Interviewer: The target is a DUF6795 domain-containing protein from Teredinibacter turnerae: MPKNTFAVDCLYSSISGVIRLNGVAAEGATITRTASKAHVRGDVRDETKTEKEGVFYLPAVFERSILSRVLPMEFAVSQKIIVIYEGNEFDLWLGVKRQREENAEAKGQPLVVECRLEEELNQK

The starting nanobody, numbered sequentially along its chain, is: EVKLVESGGGLVQPGGSLRLSCAASGSINNFLLMGWYRQTPGKQRDLVADIVLNGPPNYGDSVKGRFTISRDNTKNTVYLQMNSLKPEDTAVYYCYGTTLGLAKYWGQGTQVTVSS

Predicted complex (target, then binder):
Amino acid sequence: MPKNTFAVDCLYSSISGVIRLNGVAAEGATITRTASKAHVRGDVRDETKTEKEGVFYLPAVFERSILSRVLPMEFAVSQKIIVIYEGNEFDLWLGVKRQREENAEAKGQPLVVECRLEEELNQK
Amino acid sequence: EVKLVESGGGLVQPGGSLRLSCAASGSINNFLLMGWYRQTPGKQRDLVADIVLNGPPNYGDSVKGRFTISRDNTKNTVYLQMNSLKPEDTAVYYCYGTTLGLAKYWGQGTQVTVSS
Repeated sequence: MPKNTFAVDCLYSSISGVIRLNGVAAEGATITRTASKAHVRGDVRDETKTEKEGVFYLPAVFERSILSRVLPMEFAVSQKIIVIYEGNEFDLWLGVKRQREENAEAKGQPLVVECRLEEELNQK
Repeated sequence: EVKLVESGGGLVQPGGSLRLSCAASGSINNFLLMGWYRQTPGKQRDLVADIVLNGPPNYGDSVKGRFTISRDNTKNTVYLQMNSLKPEDTAVYYCYGTTLGLAKYWGQGTQVTVSS
């Protein structure tokens, strides 16, 4: 289905995942996502909590982009996801999205992560 | 609508093998997680194994090394190869799946009985 006359940039694709600690589902963990553009103050931020199976979902984040596509500007969005579980903070995702299309982070495939909290080197 | 359909259960002697299959029917393209739970009368359902989309399998402690889970993402089908079966593996085995958007589905269950 064609979109409206405005172009849209995907700042962060939708992402699903499973969070575990020592093989056990991490239910009730807080998943916080931040997207930051180099030339814009303020982050786009959202969050969710893991369900019984340790699963979570965050929808894609879009922004209207007609002016940014007609100007000679590079697209770069700093992306971060942290997990907060039982008072500890863990980095789940740190990256820069350089392509405007949804799912470009995973070459057109859905973003899916499996996170084992015991393997995270940071104690947060 | 979407249904999970198990097959492959039955009666087998100790030391034997069975292969369970579970196929998703209906208009569903992607499961984040597919797997198997089992339940004996009077007890809660226990995780047997699950497998994340394009990710690693995860096993319950009592089945590690004996059971192998795999999935065919093009068919939305998950398999459980059960080797070296023991009487304590006797249970109703339930397929389950969680979609990328976290909708959850359970199969009707299939009986596995390990007995002389």

Designer: Every structure and binding effect we discuss is predicted by computation, not measured.

Interviewer: The first candidate is K104R, in the binder's CDR3. The lysine forms salt bridges with target E51 and E53 and rests against E53. Can it out-bind the starting design?

Designer: Yes, it is predicted to, and it becomes the reference, our best design so far. Arginine keeps the same contacts. Its broad, charged tip may simply span the acidic pair better.

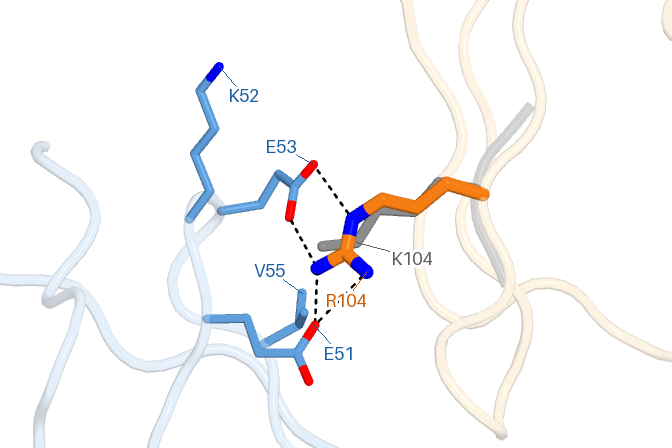
K104R with target E51, K52, E53 and V55; the old side chain is gray, the new one orange and the target's residues blue. Only one of the repeated predictions is pictured each time, with dashes for its possible hydrogen bonds; the description keeps to bonds found in a majority of the models.

Interviewer: In CDR2, binder D50 forms a salt bridge with target R20. Does D50G improve binding, or is it a liability?

Designer: It's a severe liability in the prediction. The nanobody has no reliable placement on the target. Glycine offers R20 no charge partner, which suggests that this bridge anchors the complex.

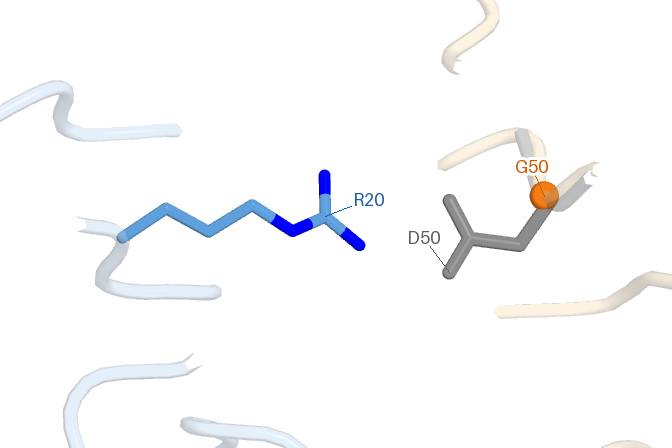
D50G near target R20, with the variant laid onto the reference pose.

Interviewer: R104S replaces the arginine bridging target E51 and E53. What happens to binding?

Designer: It is expected to fall sharply. Serine makes no lasting contact with the target. Both lysine and arginine engage these glutamates, so length and positive charge are probably what count.

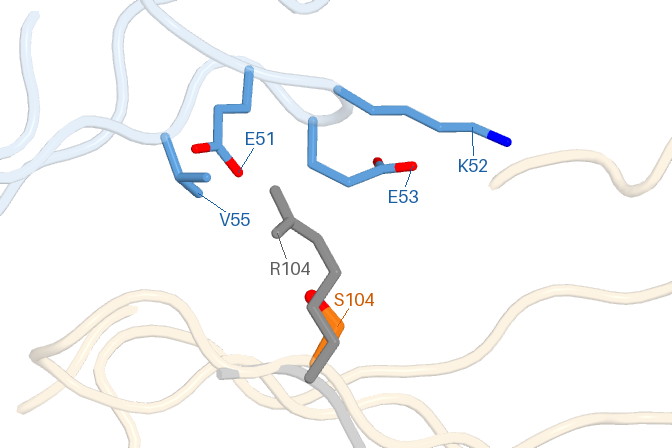
R104S with target E51, K52, E53 and V55.

Interviewer: Next come L33F and L100F together. L33, in CDR1, grazes target V18, R20, E53 and V55. L100, in CDR3, lies against target P110, and its backbone hydrogen-bonds to target S16. Does this candidate retain less affinity than the reference?

Designer: Yes, far less is predicted, and no dependable pose emerges. The rings may be too bulky, but this pairing can't show which swap is responsible.

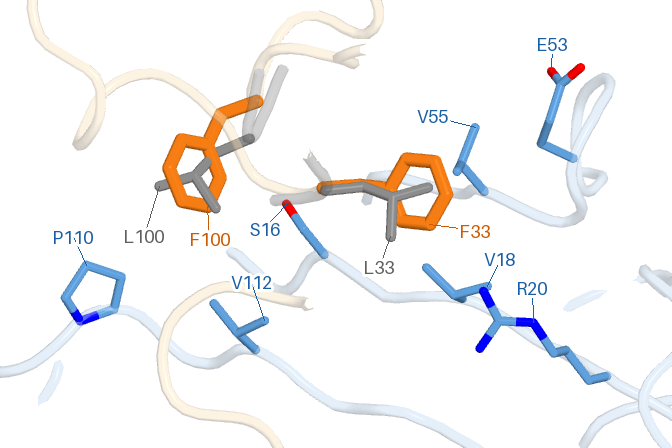
L33F and L100F with target S16, V18, R20, E53, V55, P110 and V112.

Interviewer: V52Y and N58P both change CDR2, where V52 touches target V18 and E114, and N58 touches target R20. Is binding preserved, improved or reduced?

Designer: Greatly reduced, by the prediction. Tyrosine keeps valine's contacts, adds target V112 and hydrogen-bonds to the backbone of target V113 and E114. Binder L33 and L100 gain packing too. But proline has no stable contact, binder L53 leaves target V112, and binder R104 stops packing on target E53. Those losses may outweigh the gains, though neither swap can be singled out.

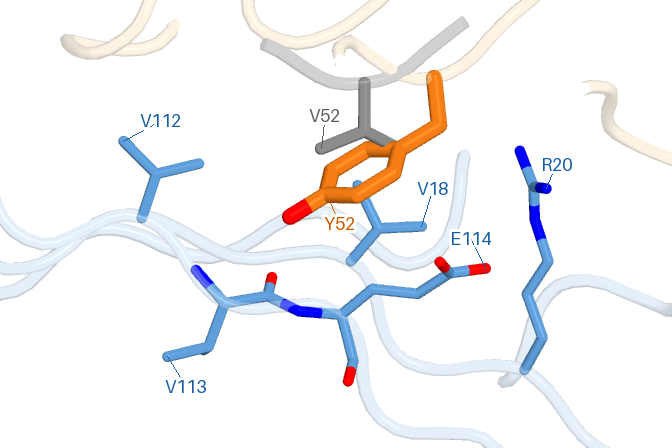
V52Y with target V18, R20, V112, V113 and E114.

Interviewer: Is L33I with D50F a gain for affinity? L33 brushes target V18, R20, E53 and V55, while D50 pairs with target R20.

Designer: No, computed affinity drops steeply, and the pose becomes uncertain. Losing aspartate's charge could be enough, as D50G suggests, so we learn little about isoleucine.

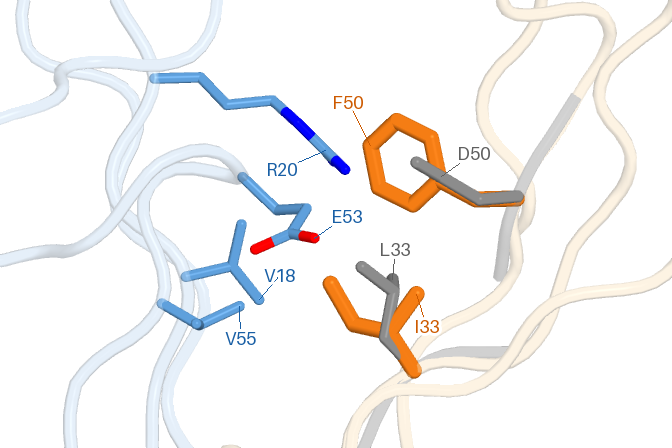
L33I and D50F near target V18, R20, E53 and V55, with the variant laid onto the reference pose.

Interviewer: D50Q puts a neutral, polar side chain in place of that same partner for target R20. Can it out-bind the reference?

Designer: No, it is predicted to fall far short. Glutamine finds no steady partner and the pose shifts. Binder L53 loses target V112, and binder R104 loses its packing and salt bridge with target E53. Polarity alone apparently can't replace the negative charge.

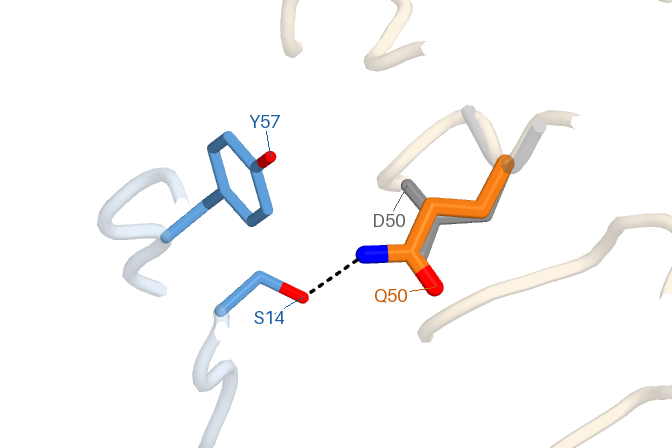
D50Q with target S14 and Y57, showing the old binder laid onto the new pose.

Interviewer: Consider L32I with G101S. L32, in CDR1, sits against target S16, G17, V18 and V55. G101, in CDR3, only skims target Y57. Is the pair an improvement or a liability?

Designer: A major predicted liability, with no trustworthy pose. Isoleucine branches closer to the backbone and may fit leucine's space poorly, but serine could also contribute.

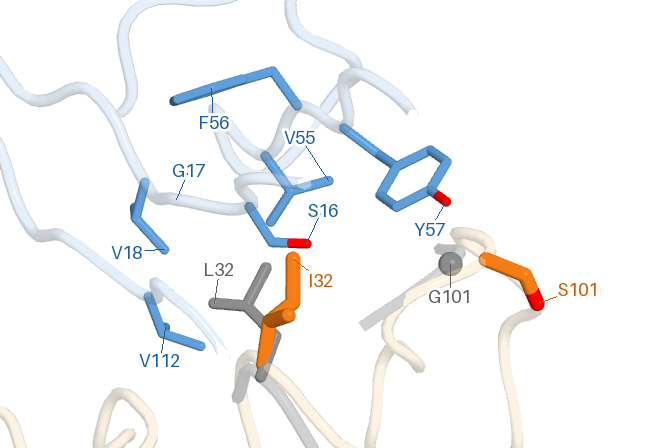
L32I and G101S with target S16, G17, V18, V55, F56, Y57 and V112.

Interviewer: What happens to binding with L32D alone, replacing the leucine on target S16, G17, V18 and V55?

Designer: Predicted binding plunges, and the nanobody's position is unresolved. Burying a charge against this largely nonpolar patch would probably cost water contacts without supplying a partner.

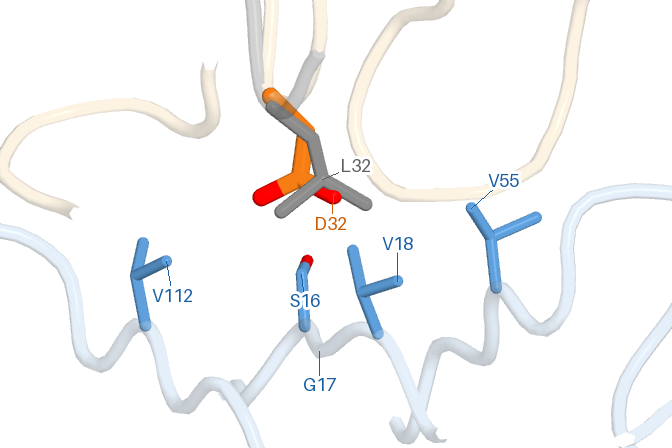
L32D near target S16, G17, V18, V55 and V112, with the variant laid onto the reference pose.

Interviewer: V52D changes the valine touching target V18 and E114. Does it retain less affinity?

Designer: Yes, much less is expected, again without a reliable pose. Aspartate likely gives up hydrophobic packing on V18 while bringing a repelling charge near E114.

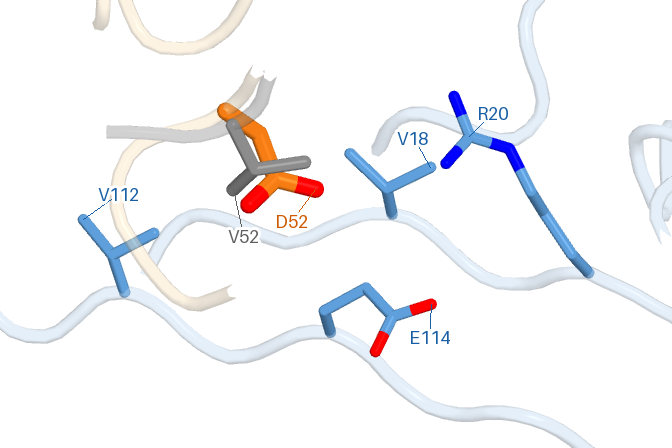
V52D near target V18, R20, V112 and E114, with the variant laid onto the reference pose.

Interviewer: L100I alters the leucine that rests on target P110 and hydrogen-bonds through its backbone to target S16. Is binding preserved, improved or reduced?

Designer: Heavily reduced in the model. Isoleucine keeps P110 and reaches target Y57, but the S16 bond disappears, as does binder R104's packing on target E53. Branching near the backbone may nudge the loop out of place.

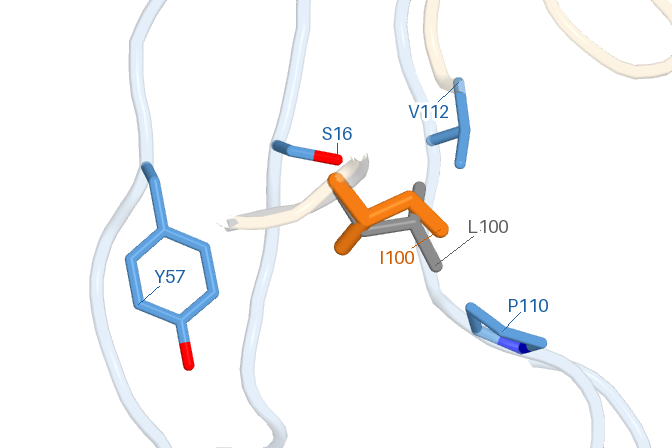
L100I with target S16, Y57, P110 and V112.

Interviewer: Binder G101 hardly reaches target Y57. Is G101M a gain-of-affinity swap?

Designer: Yes, predicted affinity improves, and this becomes the reference, carrying K104R as well. Methionine packs against Y57, probably covering aromatic surface that glycine leaves exposed.

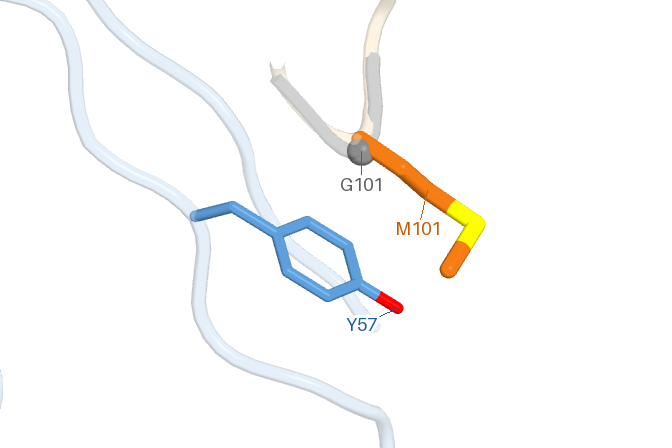
G101M with target Y57.

Interviewer: Now P56V with L102Y. P56, in CDR2, touches target E114. L102, in CDR3, nestles against target E51, V55, F56 and Y57. Can this candidate out-bind the reference?

Designer: No, it falls well short in the prediction, with no convincing pose. Tyrosine might overfill leucine's site, but the two swaps' effects can't be separated.

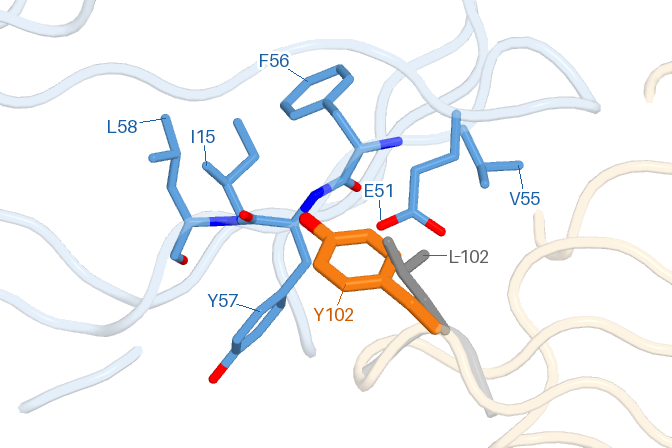
L102Y near target I15, E51, V55, F56, Y57 and L58, with the variant laid onto the reference pose.

Interviewer: Binder N58 lies against target R20. Does N58D help binding, or is it a liability?

Designer: It's a predicted liability, even though aspartate forms a salt bridge with R20. The contacts don't explain the loss. One possibility is that a second acid adds little when binder D50 already pairs with that arginine.

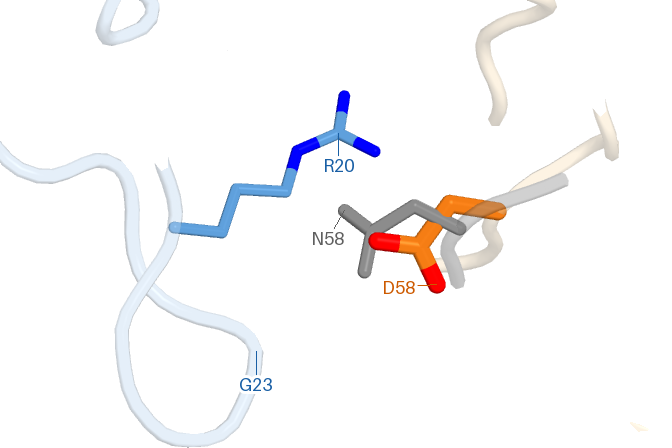
N58D with target R20 and G23.

Interviewer: And what happens to binding when N58Y replaces the same asparagine beside target R20?

Designer: It is expected to drop a long way. Tyrosine still packs on R20, and it both touches target G23 and hydrogen-bonds to its backbone. Why that fares poorly is unclear, but added contacts evidently don't guarantee a better design.

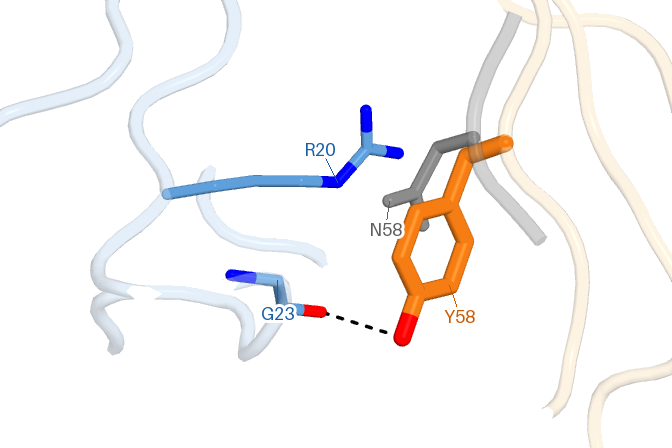
N58Y with target R20 and G23.

Interviewer: In CDR2, L53 leans on target V112. Does the L53E candidate retain less affinity than the reference?

Designer: Yes, the prediction is that it retains less. Glutamate only just reaches V112, so the likely cost is the lost hydrophobic contact.

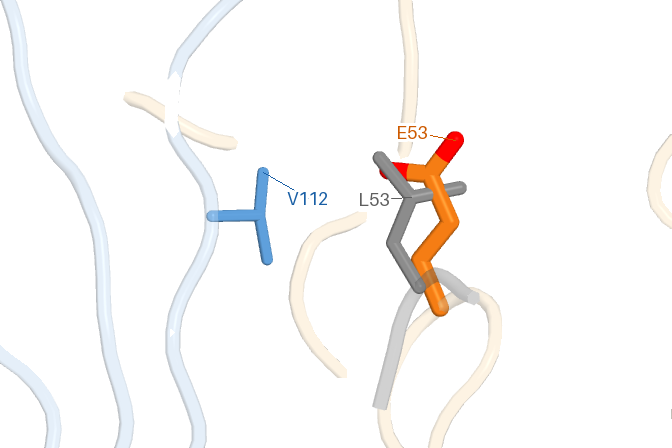
L53E with target V112.

Interviewer: M101I changes the methionine on target Y57. Is binding preserved, improved or reduced?

Designer: It is predicted to be roughly preserved, so the reference keeps methionine. Isoleucine also packs on Y57, suggesting that nonpolar surface matters more here than exact shape.

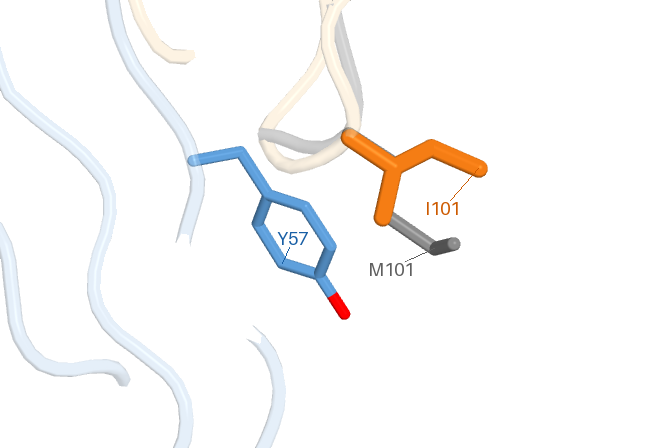
M101I with target Y57.

Interviewer: Take L33F on its own, where leucine lightly touches target V18, R20, E53 and V55. Is that a gain of affinity?

Designer: No, it greatly reduces computed affinity. Phenylalanine presses against E53 and V55, perhaps crowding the interface. This swap alone could therefore account for the earlier loss with L100F, whose own effect remains unknown.

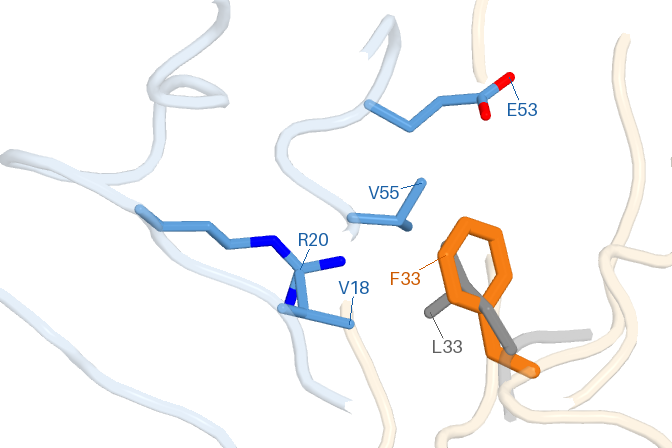
L33F with target V18, R20, E53 and V55.

Interviewer: Then there is P56S with Y96R. P56 rests on target E114, while Y96, in CDR3, packs against target E53 and hydrogen-bonds to it. Can this candidate out-bind the reference?

Designer: Yes, it is predicted to, and both swaps are kept. Serine hydrogen-bonds to target E114 and R116, and arginine forms a salt bridge with E53. Binder N58 gains a hydrogen bond to target G23's backbone, and binder T98 gains one to E53, while binder V52 loses E114. Better polar pairing plausibly explains the gain, but neither swap gets the credit alone.

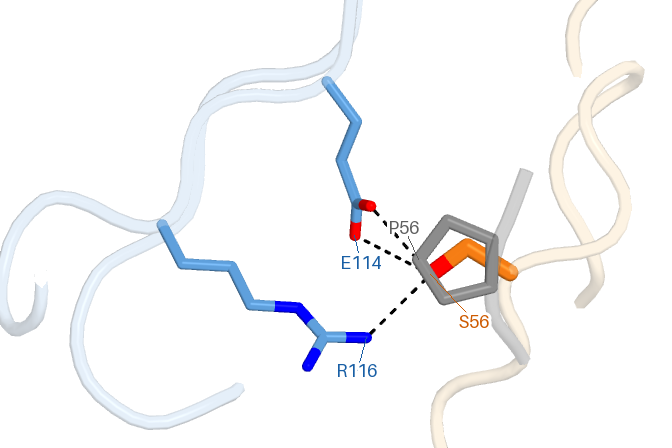
P56S with target E114 and R116.

Interviewer: Which design is best overall?

Designer: That one, combining P56S, Y96R, G101M and K104R. It is predicted to bind far better than the start, with a confidently modelled interface: EVKLVESGGGLVQPGGSLRLSCAASGSINNFLLMGWYRQTPGKQRDLVADIVLNGSPNYGDSVKGRFTISRDNTKNTVYLQMNSLKPEDTAVYYCRGTTLMLARYWGQGTQVTVSS

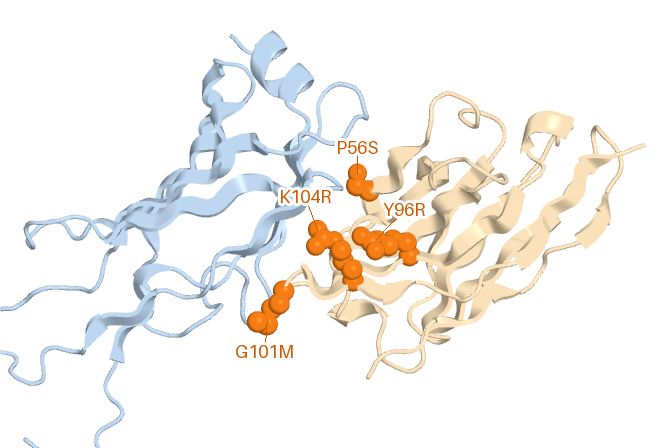
The whole final complex, with the target pale blue, the binder pale orange and side chains that differ from the start as orange spheres.

Interviewer: So what does this target want from a binder?

Designer: The predictions favor matched charges around a closely fitted hydrophobic patch. Binder D50 supplies the negative charge for target R20, and neither glycine nor glutamine substitutes. Target E51 and E53 favor a long, positive side chain at binder position 104, preferably arginine, with binder R96 and T98 also engaging E53.

For packing, they favor binder L32 on target S16 through V18 and V55, binder V52 on target V18, and binder L102 on target V55 through Y57. Leucine at binder position 100 covers target P110 while preserving the backbone bond to target S16. Position 101 accepts methionine or isoleucine against target Y57. On the polar side, the best design places binder S56 by target E114 and R116, and keeps binder N58 by target R20 and G23.

The predictions argue against acids at binder positions 32, 52, 53 and 58, phenylalanine at 33, tyrosine at 58 and isoleucine at 100. They also warn against trusting a swap just because it adds a salt bridge or hydrogen bond.